Mutating a minibinder against a bacterial N-acetyltransferase

The target is bacterial 2,3,4,5-tetrahydropyridine-2,6-dicarboxylate N-acetyltransferase.

Target sequence: MLVKTVNGKMPLIPEDCYVAENATIVGDVIFGKECSVWFNAVVRGDVHSIRIGNKVNIQDGAVIHCTYLKHPTEIGNNVSIGHKAIVHGCTIKDNVLIGMGAIVMDGCVVESNSIVAAGSVVTQNTVVESGTIYAGIPAKKVKDMNQSDFAGEIERISNNYVMYSSWFKE

Starting binder: GERRRELEELIRRMMAEYRLTMEQLMKMTPDRLEQVVEHWLEQNGLDSPERRRAMSAVLKEIVAEAAERRR

Predicted complex (target, then binder):
């Protein structure tokens, strides 16, 4: 893995996290426990801060970045960031799935217990409501979800990535 | 006192979890030390305004003492 200090700020990665050998983590990034950062993913906290909660998986080729001095990126607990997703200058609350190839833009708030569908573009300053699925370009609410079904599916994915990461720790 | 010991134990846990050395902490600004404490407390379900202030204060004191000894 490439872990790089920028402007005196070293990424802080708890010991129980998995980081793939070709992932890149830069600058002002602080992780919670039991996170995983997968192959070719980039987490770049050079122009602003990135704060990540517990049990977050950042899948292959995903990009987490910020807007210079304007928009940090904040990610809560039990969040899945799908393959090649882009999470940029926004707040993602707890128990959220960002589908593969989705883009979440500056100033967005993705509320807890929600899903951004694969390939969707959540445009600037959009609020993705708790308990819903947003989809499309631009992303719009397409479905209300049962909270128990949603929480179980998101938690299952997060737990699966903890298990997957254990295969690489030997 | 007992409160101080409790805070020092939390600092020790945080340092172990992040694999932080005193040398690394000494390179951080006071604001960064506060941010690290804040995030760690939040992620461990231990955050409160009182604990955040107290733990940050003790950490800054420990770092300052360590910096003094290295001269």
């Amino acid at each position: 893995m490439l872990v790089k200090t920028v402007n005196g700020k070293m990424p802080l990665i708890p010991e129980d996290c998995y980081v793939a050998e070709n992932a890149t983590i830069v600058g002002d990034v602080i992780f919670g426990k039991e996170c995983s950062v997968w192959f070719n993913a980039v987490v770049r906290g050079d122009v602003h801060s990135i704060r990540i909660g517990n049990k977050v998986n950042i899948q292959d080729g995903a990009v987490i970045h910020c807007t210079y001095l304007k928009h940090p990126t904040e990610i809560g607990n039990n969040v899945s960031i799908g393959h090649k997703a882009i999470v940029h200058g926004c707040t993602i609350k707890d128990n959220v799935l960002i589908g593969m190839g989705a883009i979440v833009m500056d100033g967005c708030v993705v509320e807890s217990n929600s899903i951004v569908a694969a390939g969707s573009v959540v445009t600037q300053n959009t609020v993705v409501e708790s308990g819903t699925i947003y989809a499309g370009i631009p992303a719009k609410k397409v479905k209300d979800m049962n909270q128990s079904d949603f929480a179980g599916e998101i938690e299952r994915i997060s737990n699966n990535y903890v298990m997957y990461s254990s295969w690489f720790k030997e | 006192g007992e409160r101080r010991r409790e805070l020092e134990e939390l600092i020790r846990r945080m340092m172990a979890e992040y694999r932080l050395t005193m040398e690394q902490l000494m390179k951080m600004t006071p604001d960064r030390l506060e941010q690290v404490v804040e995030h760690w407390l939040e992620q461990n379900g231990l955050d409160s305004p009182e604990r955040r202030r107290a733990m940050s204060a003790v950490l800054k004191e420990i770092v300052a003492e360590a910096a003094e000894r290295r001269r």

All structures and binding changes described here are computed predictions, not measurements.

Step 1. How is the binder with Q24->R and R32->G predicted to fare against the target, compared with the starting sequence?

Result: Far worse, so the start remains the parent sequence, the best design so far, on which each step builds. Binder Q24 rests against target M10, while binder R32 touches target K9, hydrogen-bonds to the M10 backbone and forms a salt bridge with D28. The variant cannot be placed reliably on the target. Glycine removes a side chain and tends to loosen helices, but either mutation could be responsible.

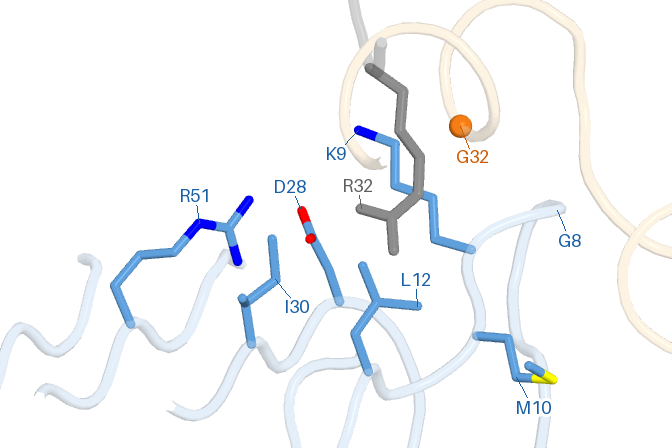
R32->G, with the old side chain gray, the new residue orange and target residues, including K9, M10 and D28, blue. Here and below, any dashes link polar atoms that lie close in one sampled model; only those that persist from model to model count as bonds in the text.

Step 2. Is predicted binding lost with H39->R and N44->E?

Result: Yes, it declines sharply, and the pair is dropped. H39, in the binder's third helix, lies against target strand residues I30, R51 and I52 and hydrogen-bonds to the I30 and I52 backbones. Arginine keeps only the I30 packing and the I52 bond. Binder E44 turns a hydrogen bond with target K33 into a salt bridge, but binder Y18 and Q43 lose some contacts, and binder E17 ends up near the like-charged target E15 and D16. The new charge pair apparently cannot offset these disturbances.

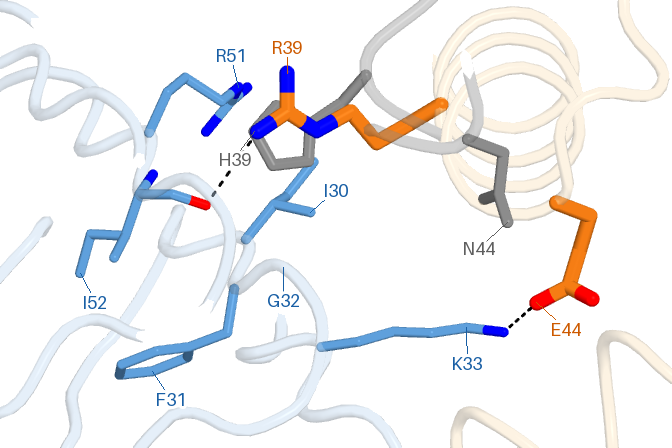
H39->R and N44->E beside target I30, K33, R51 and I52.

Step 3. Is the modelled interaction likely to be reinforced by Y18->V and Q24->W?

Result: No, it is likely badly undermined, and neither is kept. Y18, in the binder's first helix, covers the hydrophobic target residues L12, P14 and I30, and binder Q24 meets target M10. No dependable complex emerges for the variant. Valine may be too short for that patch, or tryptophan too bulky.

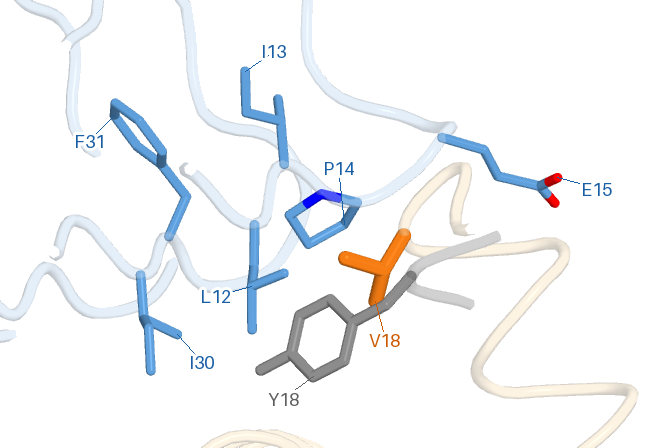
Y18->V beside target L12, P14 and I30.

Step 4. What is the predicted binding consequence of H39->V and Q43->L?

Result: Negligible, and the parent sequence stays. Binder V39 retains only its contact with target I30, which binder Y18 no longer reaches. Binder L43 gives up glutamine's side-chain hydrogen bonds to target N54, keeps the backbone one and lies against target G32 and G53. The lost bonds seem dispensable here, though one mutation might be compensating for the other.

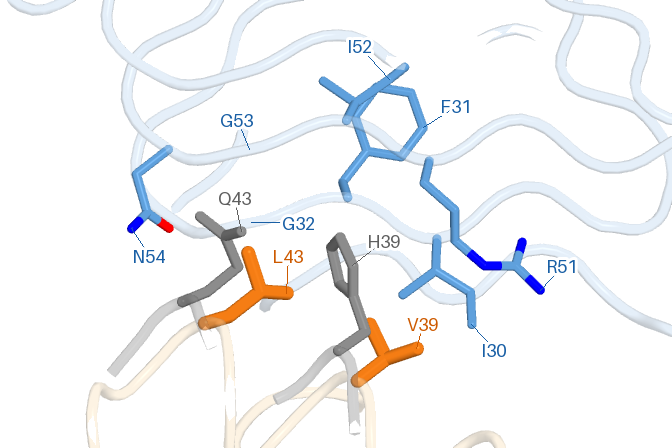
H39->V and Q43->L beside target I30, G32, G53 and N54.

Step 5. Can you tell me whether V36->A damages the modelled interface?

Result: Yes, predicted binding suffers greatly, and the mutation is set aside. Binder V36 sits against target L12, whereas alanine only grazes L12 and I30. Binder R32 gains contact with target I30, but the hydrophobic patch is probably left underfilled.

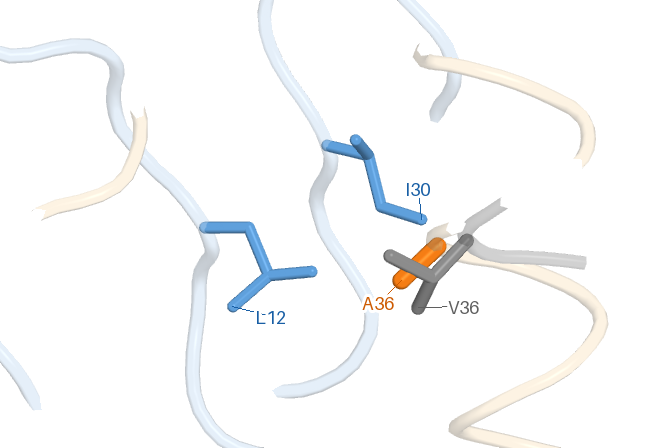
V36->A beside target L12 and I30.

Step 6. How is N44->Q expected to fare compared with the parent sequence?

Result: Worse, so N44 stays. Binder N44 hydrogen-bonds to target K33, which glutamine hardly contacts, and binder H39 also loses its bond to the target I30 backbone. Both side chains are amides, suggesting that length matters here.

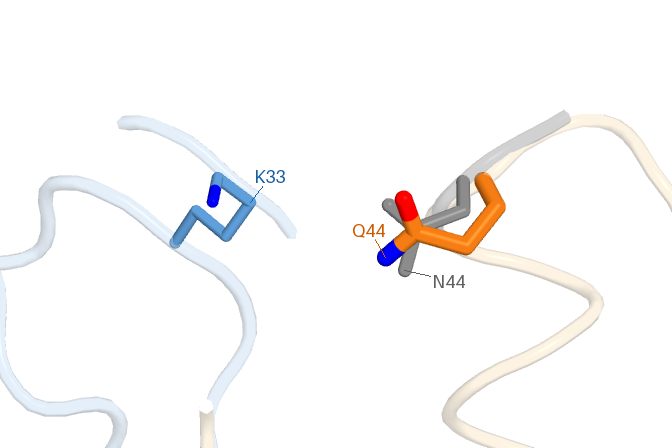
N44->Q beside target K33.

Step 7. Is predicted binding lost with Q43->A?

Result: No, there is a large gain, and this becomes the parent sequence. Binder Q43 lies against target G53 and N54 and hydrogen-bonds to N54 through both side chain and backbone. Alanine keeps just the backbone bond. The contacts alone do not explain the gain, though a small, helix-favoring residue may sit more easily beside this target loop.

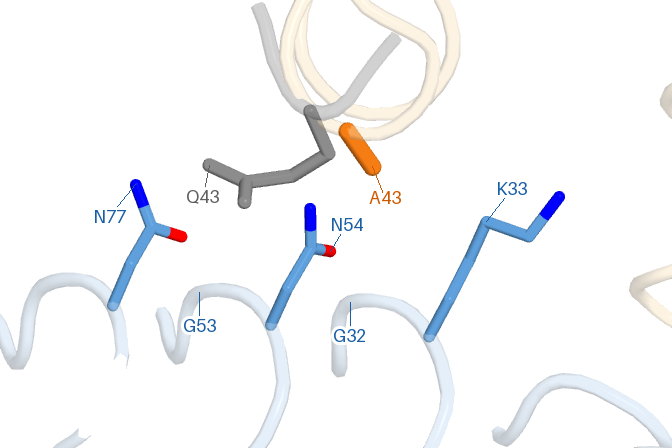
Q43->A beside target G32, G53 and N54.

Step 8. Is R70->A likely to reinforce the modelled interaction?

Result: No, it is likely left as is, and the mutation is not adopted. Position 70, in the binder's fourth helix, makes no lasting contact with the target as either residue.

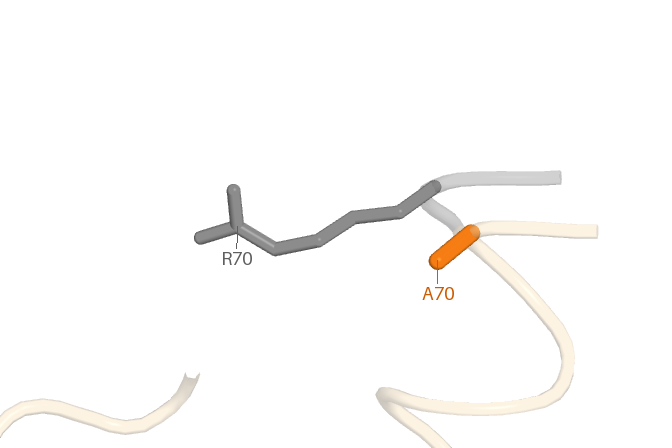
R70->A, with no target residue near enough to draw.

Step 9. In brief, what is the computed binding consequence of H39->L and A43->T?

Result: Steep decline, and both are discarded. In the parent sequence, H39 meets target I30 and R51 and bonds to the I52 backbone, while the backbone of binder A43 bonds to target N54. The variant finds no convincing position on the target. Leucine's side chain cannot hydrogen-bond, and branched threonine suits helices less than alanine does, so either could contribute.

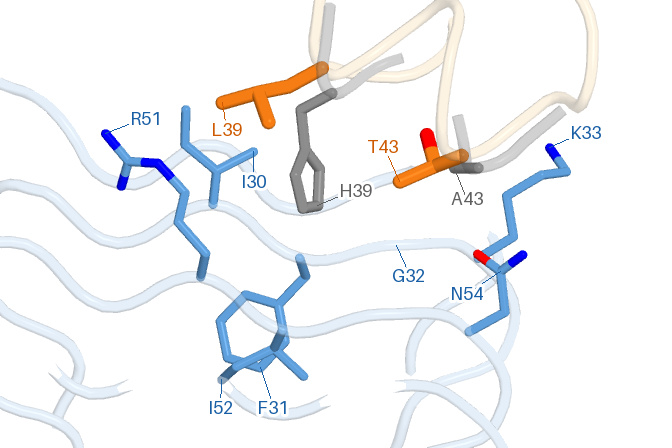
H39->L and A43->T beside target I30, R51, I52 and N54.

Step 10. Can you tell me whether M28->F damages the modelled interface?

Result: No, predicted binding holds about level, and the parent sequence is unchanged. M28, in a binder loop, has no consistent partner, while phenylalanine reaches target M10. This added hydrophobic contact brings no evident benefit.

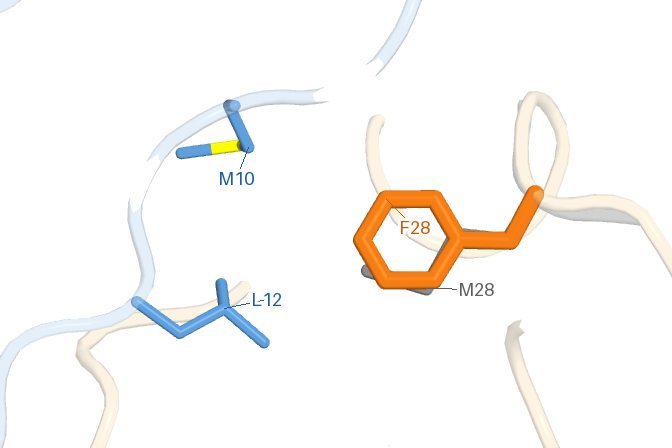
M28->F beside target M10 and L12.

Step 11. How are Q35->Y and A43->M together predicted to fare compared with the parent sequence?

Result: Far worse, and neither is carried forward. Binder Q35 hydrogen-bonds to target R51, and the binder A43 backbone to target N54. With the larger side chains, the binder's placement becomes uncertain. Crowding or loss of the R51 bond is plausible, but the effects cannot be separated.

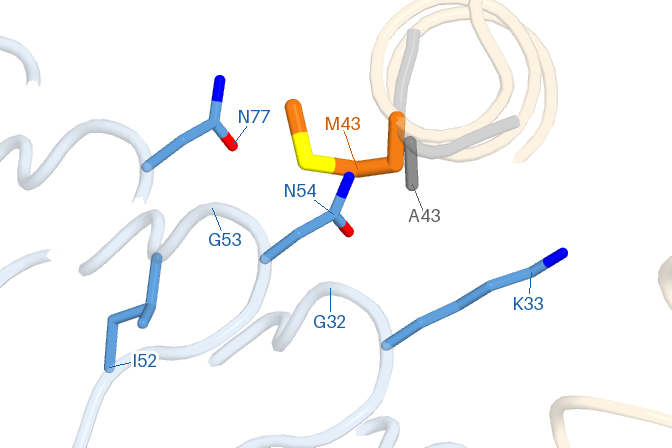
A43->M beside target G32, G53 and N54.

Step 12. Is predicted binding lost with R19->A and H39->F?

Result: Yes, it falls heavily, and the parent sequence stands. Binder position 19 touches target E15 as either residue. Binder F39 spreads over target I30, F31, G32 and R51 but lacks histidine's bond to the I52 backbone. Binder L20 also loses target L12, and binder Q35 its bond to target R51. The nonpolar ring may shift the binder, although R19->A could share the blame.

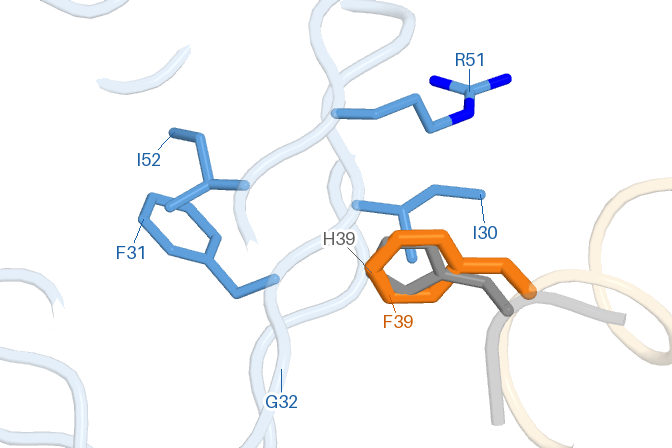
H39->F beside target I30, F31, G32 and R51.

Step 13. Is the modelled interaction likely to be reinforced by E17->T and R32->Y?

Result: No, it is likely undermined, and the pair is dropped. Binder T17 keeps the backbone-to-backbone bond with target E15 and touches P14, but forfeits the salt bridge that E17 makes with target K33 in this parent sequence. Binder Y32 preserves the contacts with target K9 and M10, trades the D28 salt bridge for packing against I30, and removes a positive charge near R51. The lost salt bridges may outweigh the gains.

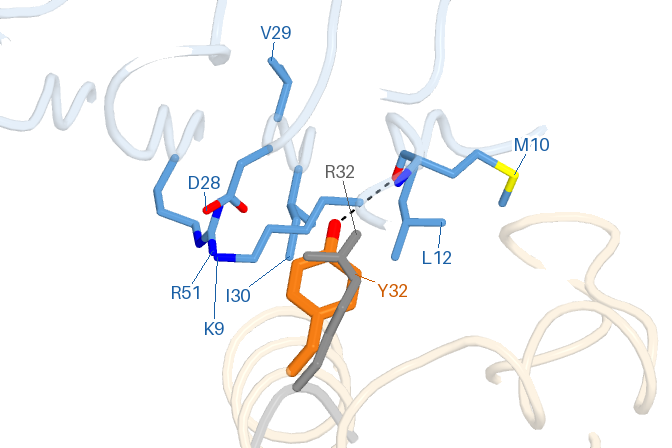
R32->Y beside target K9, M10, D28 and I30.

Step 14. What is the expected binding consequence of V36->F?

Result: Negligible, so V36 stays. Both residues contact target L12. Binder Y18 leaves target I30 for I13 and the F31 backbone, and binder M28 reaches target L12. The interface seems to absorb the ring by rearranging.

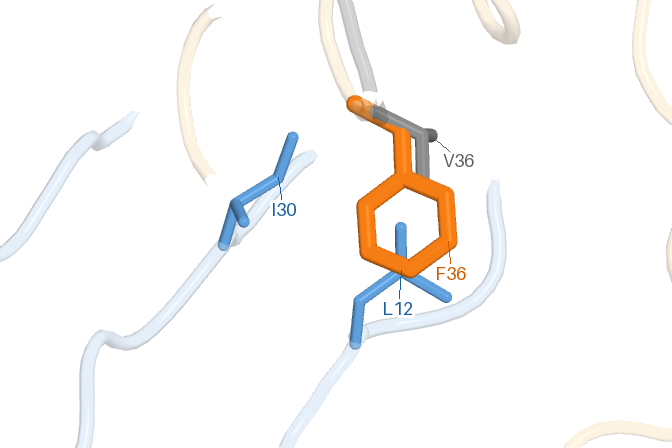
V36->F beside target L12 and I30.

Step 15. Can you tell me whether E17->S damages the modelled interface?

Result: No, predicted binding roughly holds, and the parent sequence is retained. Binder S17 keeps the backbone bond with target E15 but loses the salt bridge to target K33, which appears dispensable in this setting.

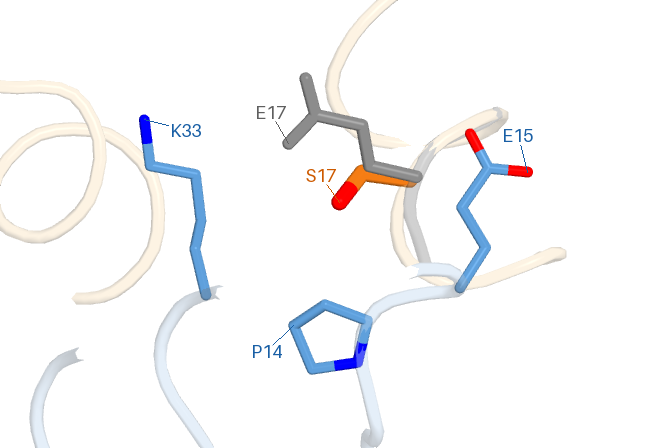
E17->S beside target P14, E15 and K33.

Step 16. How are R32->Y and V36->A together predicted to fare compared with the parent sequence?

Result: Better, and both join the parent sequence. Binder Y32 loses arginine's salt bridge with target D28 and its like-charge encounter with R51, keeps the K9 and M10 contacts, and now covers L12 and I30. Binder A36, a helical turn away, only brushes those hydrophobic residues, and binder Y18 loses target I30. Since V36->A alone does much harm in step 5, and Y32 misses L12 alongside V36 in step 13, alanine probably opens space that tyrosine fills.

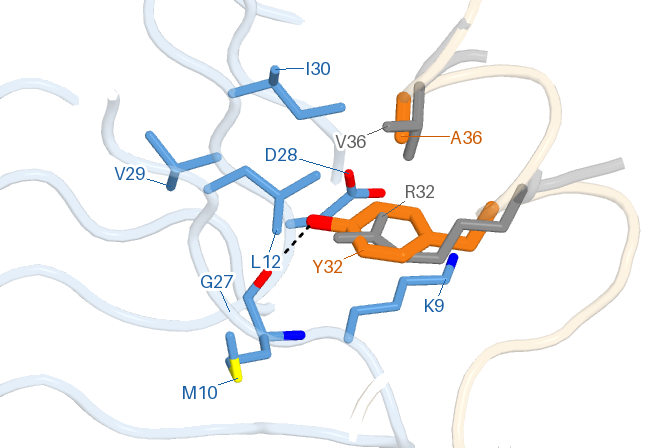
R32->Y and V36->A beside target K9, M10, L12 and I30.

Step 17. Is predicted binding lost with E17->S in this new parent sequence?

Result: Yes, it declines, so E17 stays. As in step 15, serine keeps the backbone bond with target E15 and loses the salt bridge to target K33. The contacts do not explain the different outcome, though this bridge may matter more once the one to target D28 is gone.

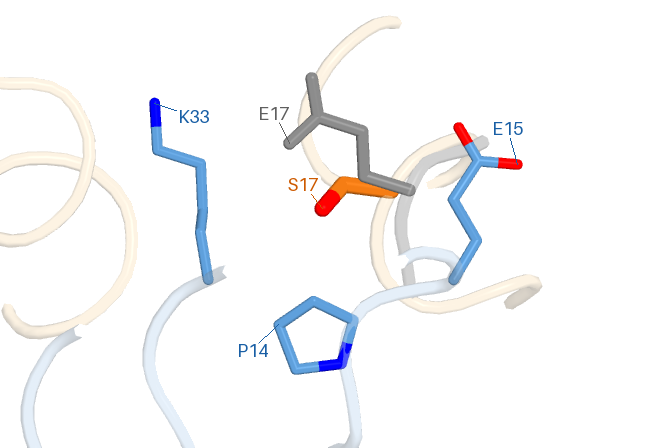
E17->S beside target P14, E15 and K33.

The best design carries R32->Y, V36->A and Q43->A. Its interface is modelled with confidence, and its predicted binding is far better than that of the start.

Final sequence: GERRRELEELIRRMMAEYRLTMEQLMKMTPDYLEQAVEHWLEANGLDSPERRRAMSAVLKEIVAEAAERRR

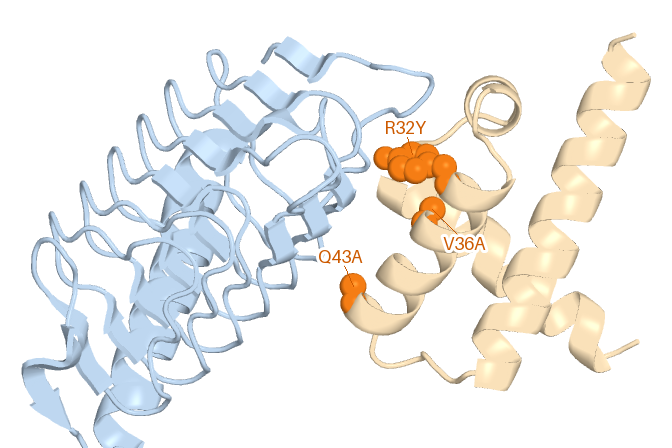
The final complex, with the target pale blue, the binder pale orange and the changed side chains Y32, A36 and A43 as orange spheres.

What does this target want from a binder? The predictions favor hydrophobic cover for target L12, P14 and I30, supplied by binder Y18, L20 and Y32, with binder R19 and Q24 resting against target E15 and M10. Binder positions 32 and 36 are best chosen together: tyrosine does well with alanine, whereas arginine does better with a larger hydrophobic neighbor.

Along the binder's third helix, the predictions favor alanine at 43, its backbone bonded to target N54, and hydrogen-bonding side chains nearby: Q35 for target R51, H39 for the target I30 and I52 backbones, and N44 for target K33. In the final design they also favor glutamate at binder 17, paired with that same lysine.

They disfavor lengthening binder N44 or shrinking V36 with nothing to fill the gap. Replacing Y18, Q24, Q35 or H39, or enlarging A43, looks risky, though these changes appear only in paired mutations and H39->V is tolerated with Q43->L. Extra contacts alone, as with phenylalanine at 28 or 36, bring no predicted gain.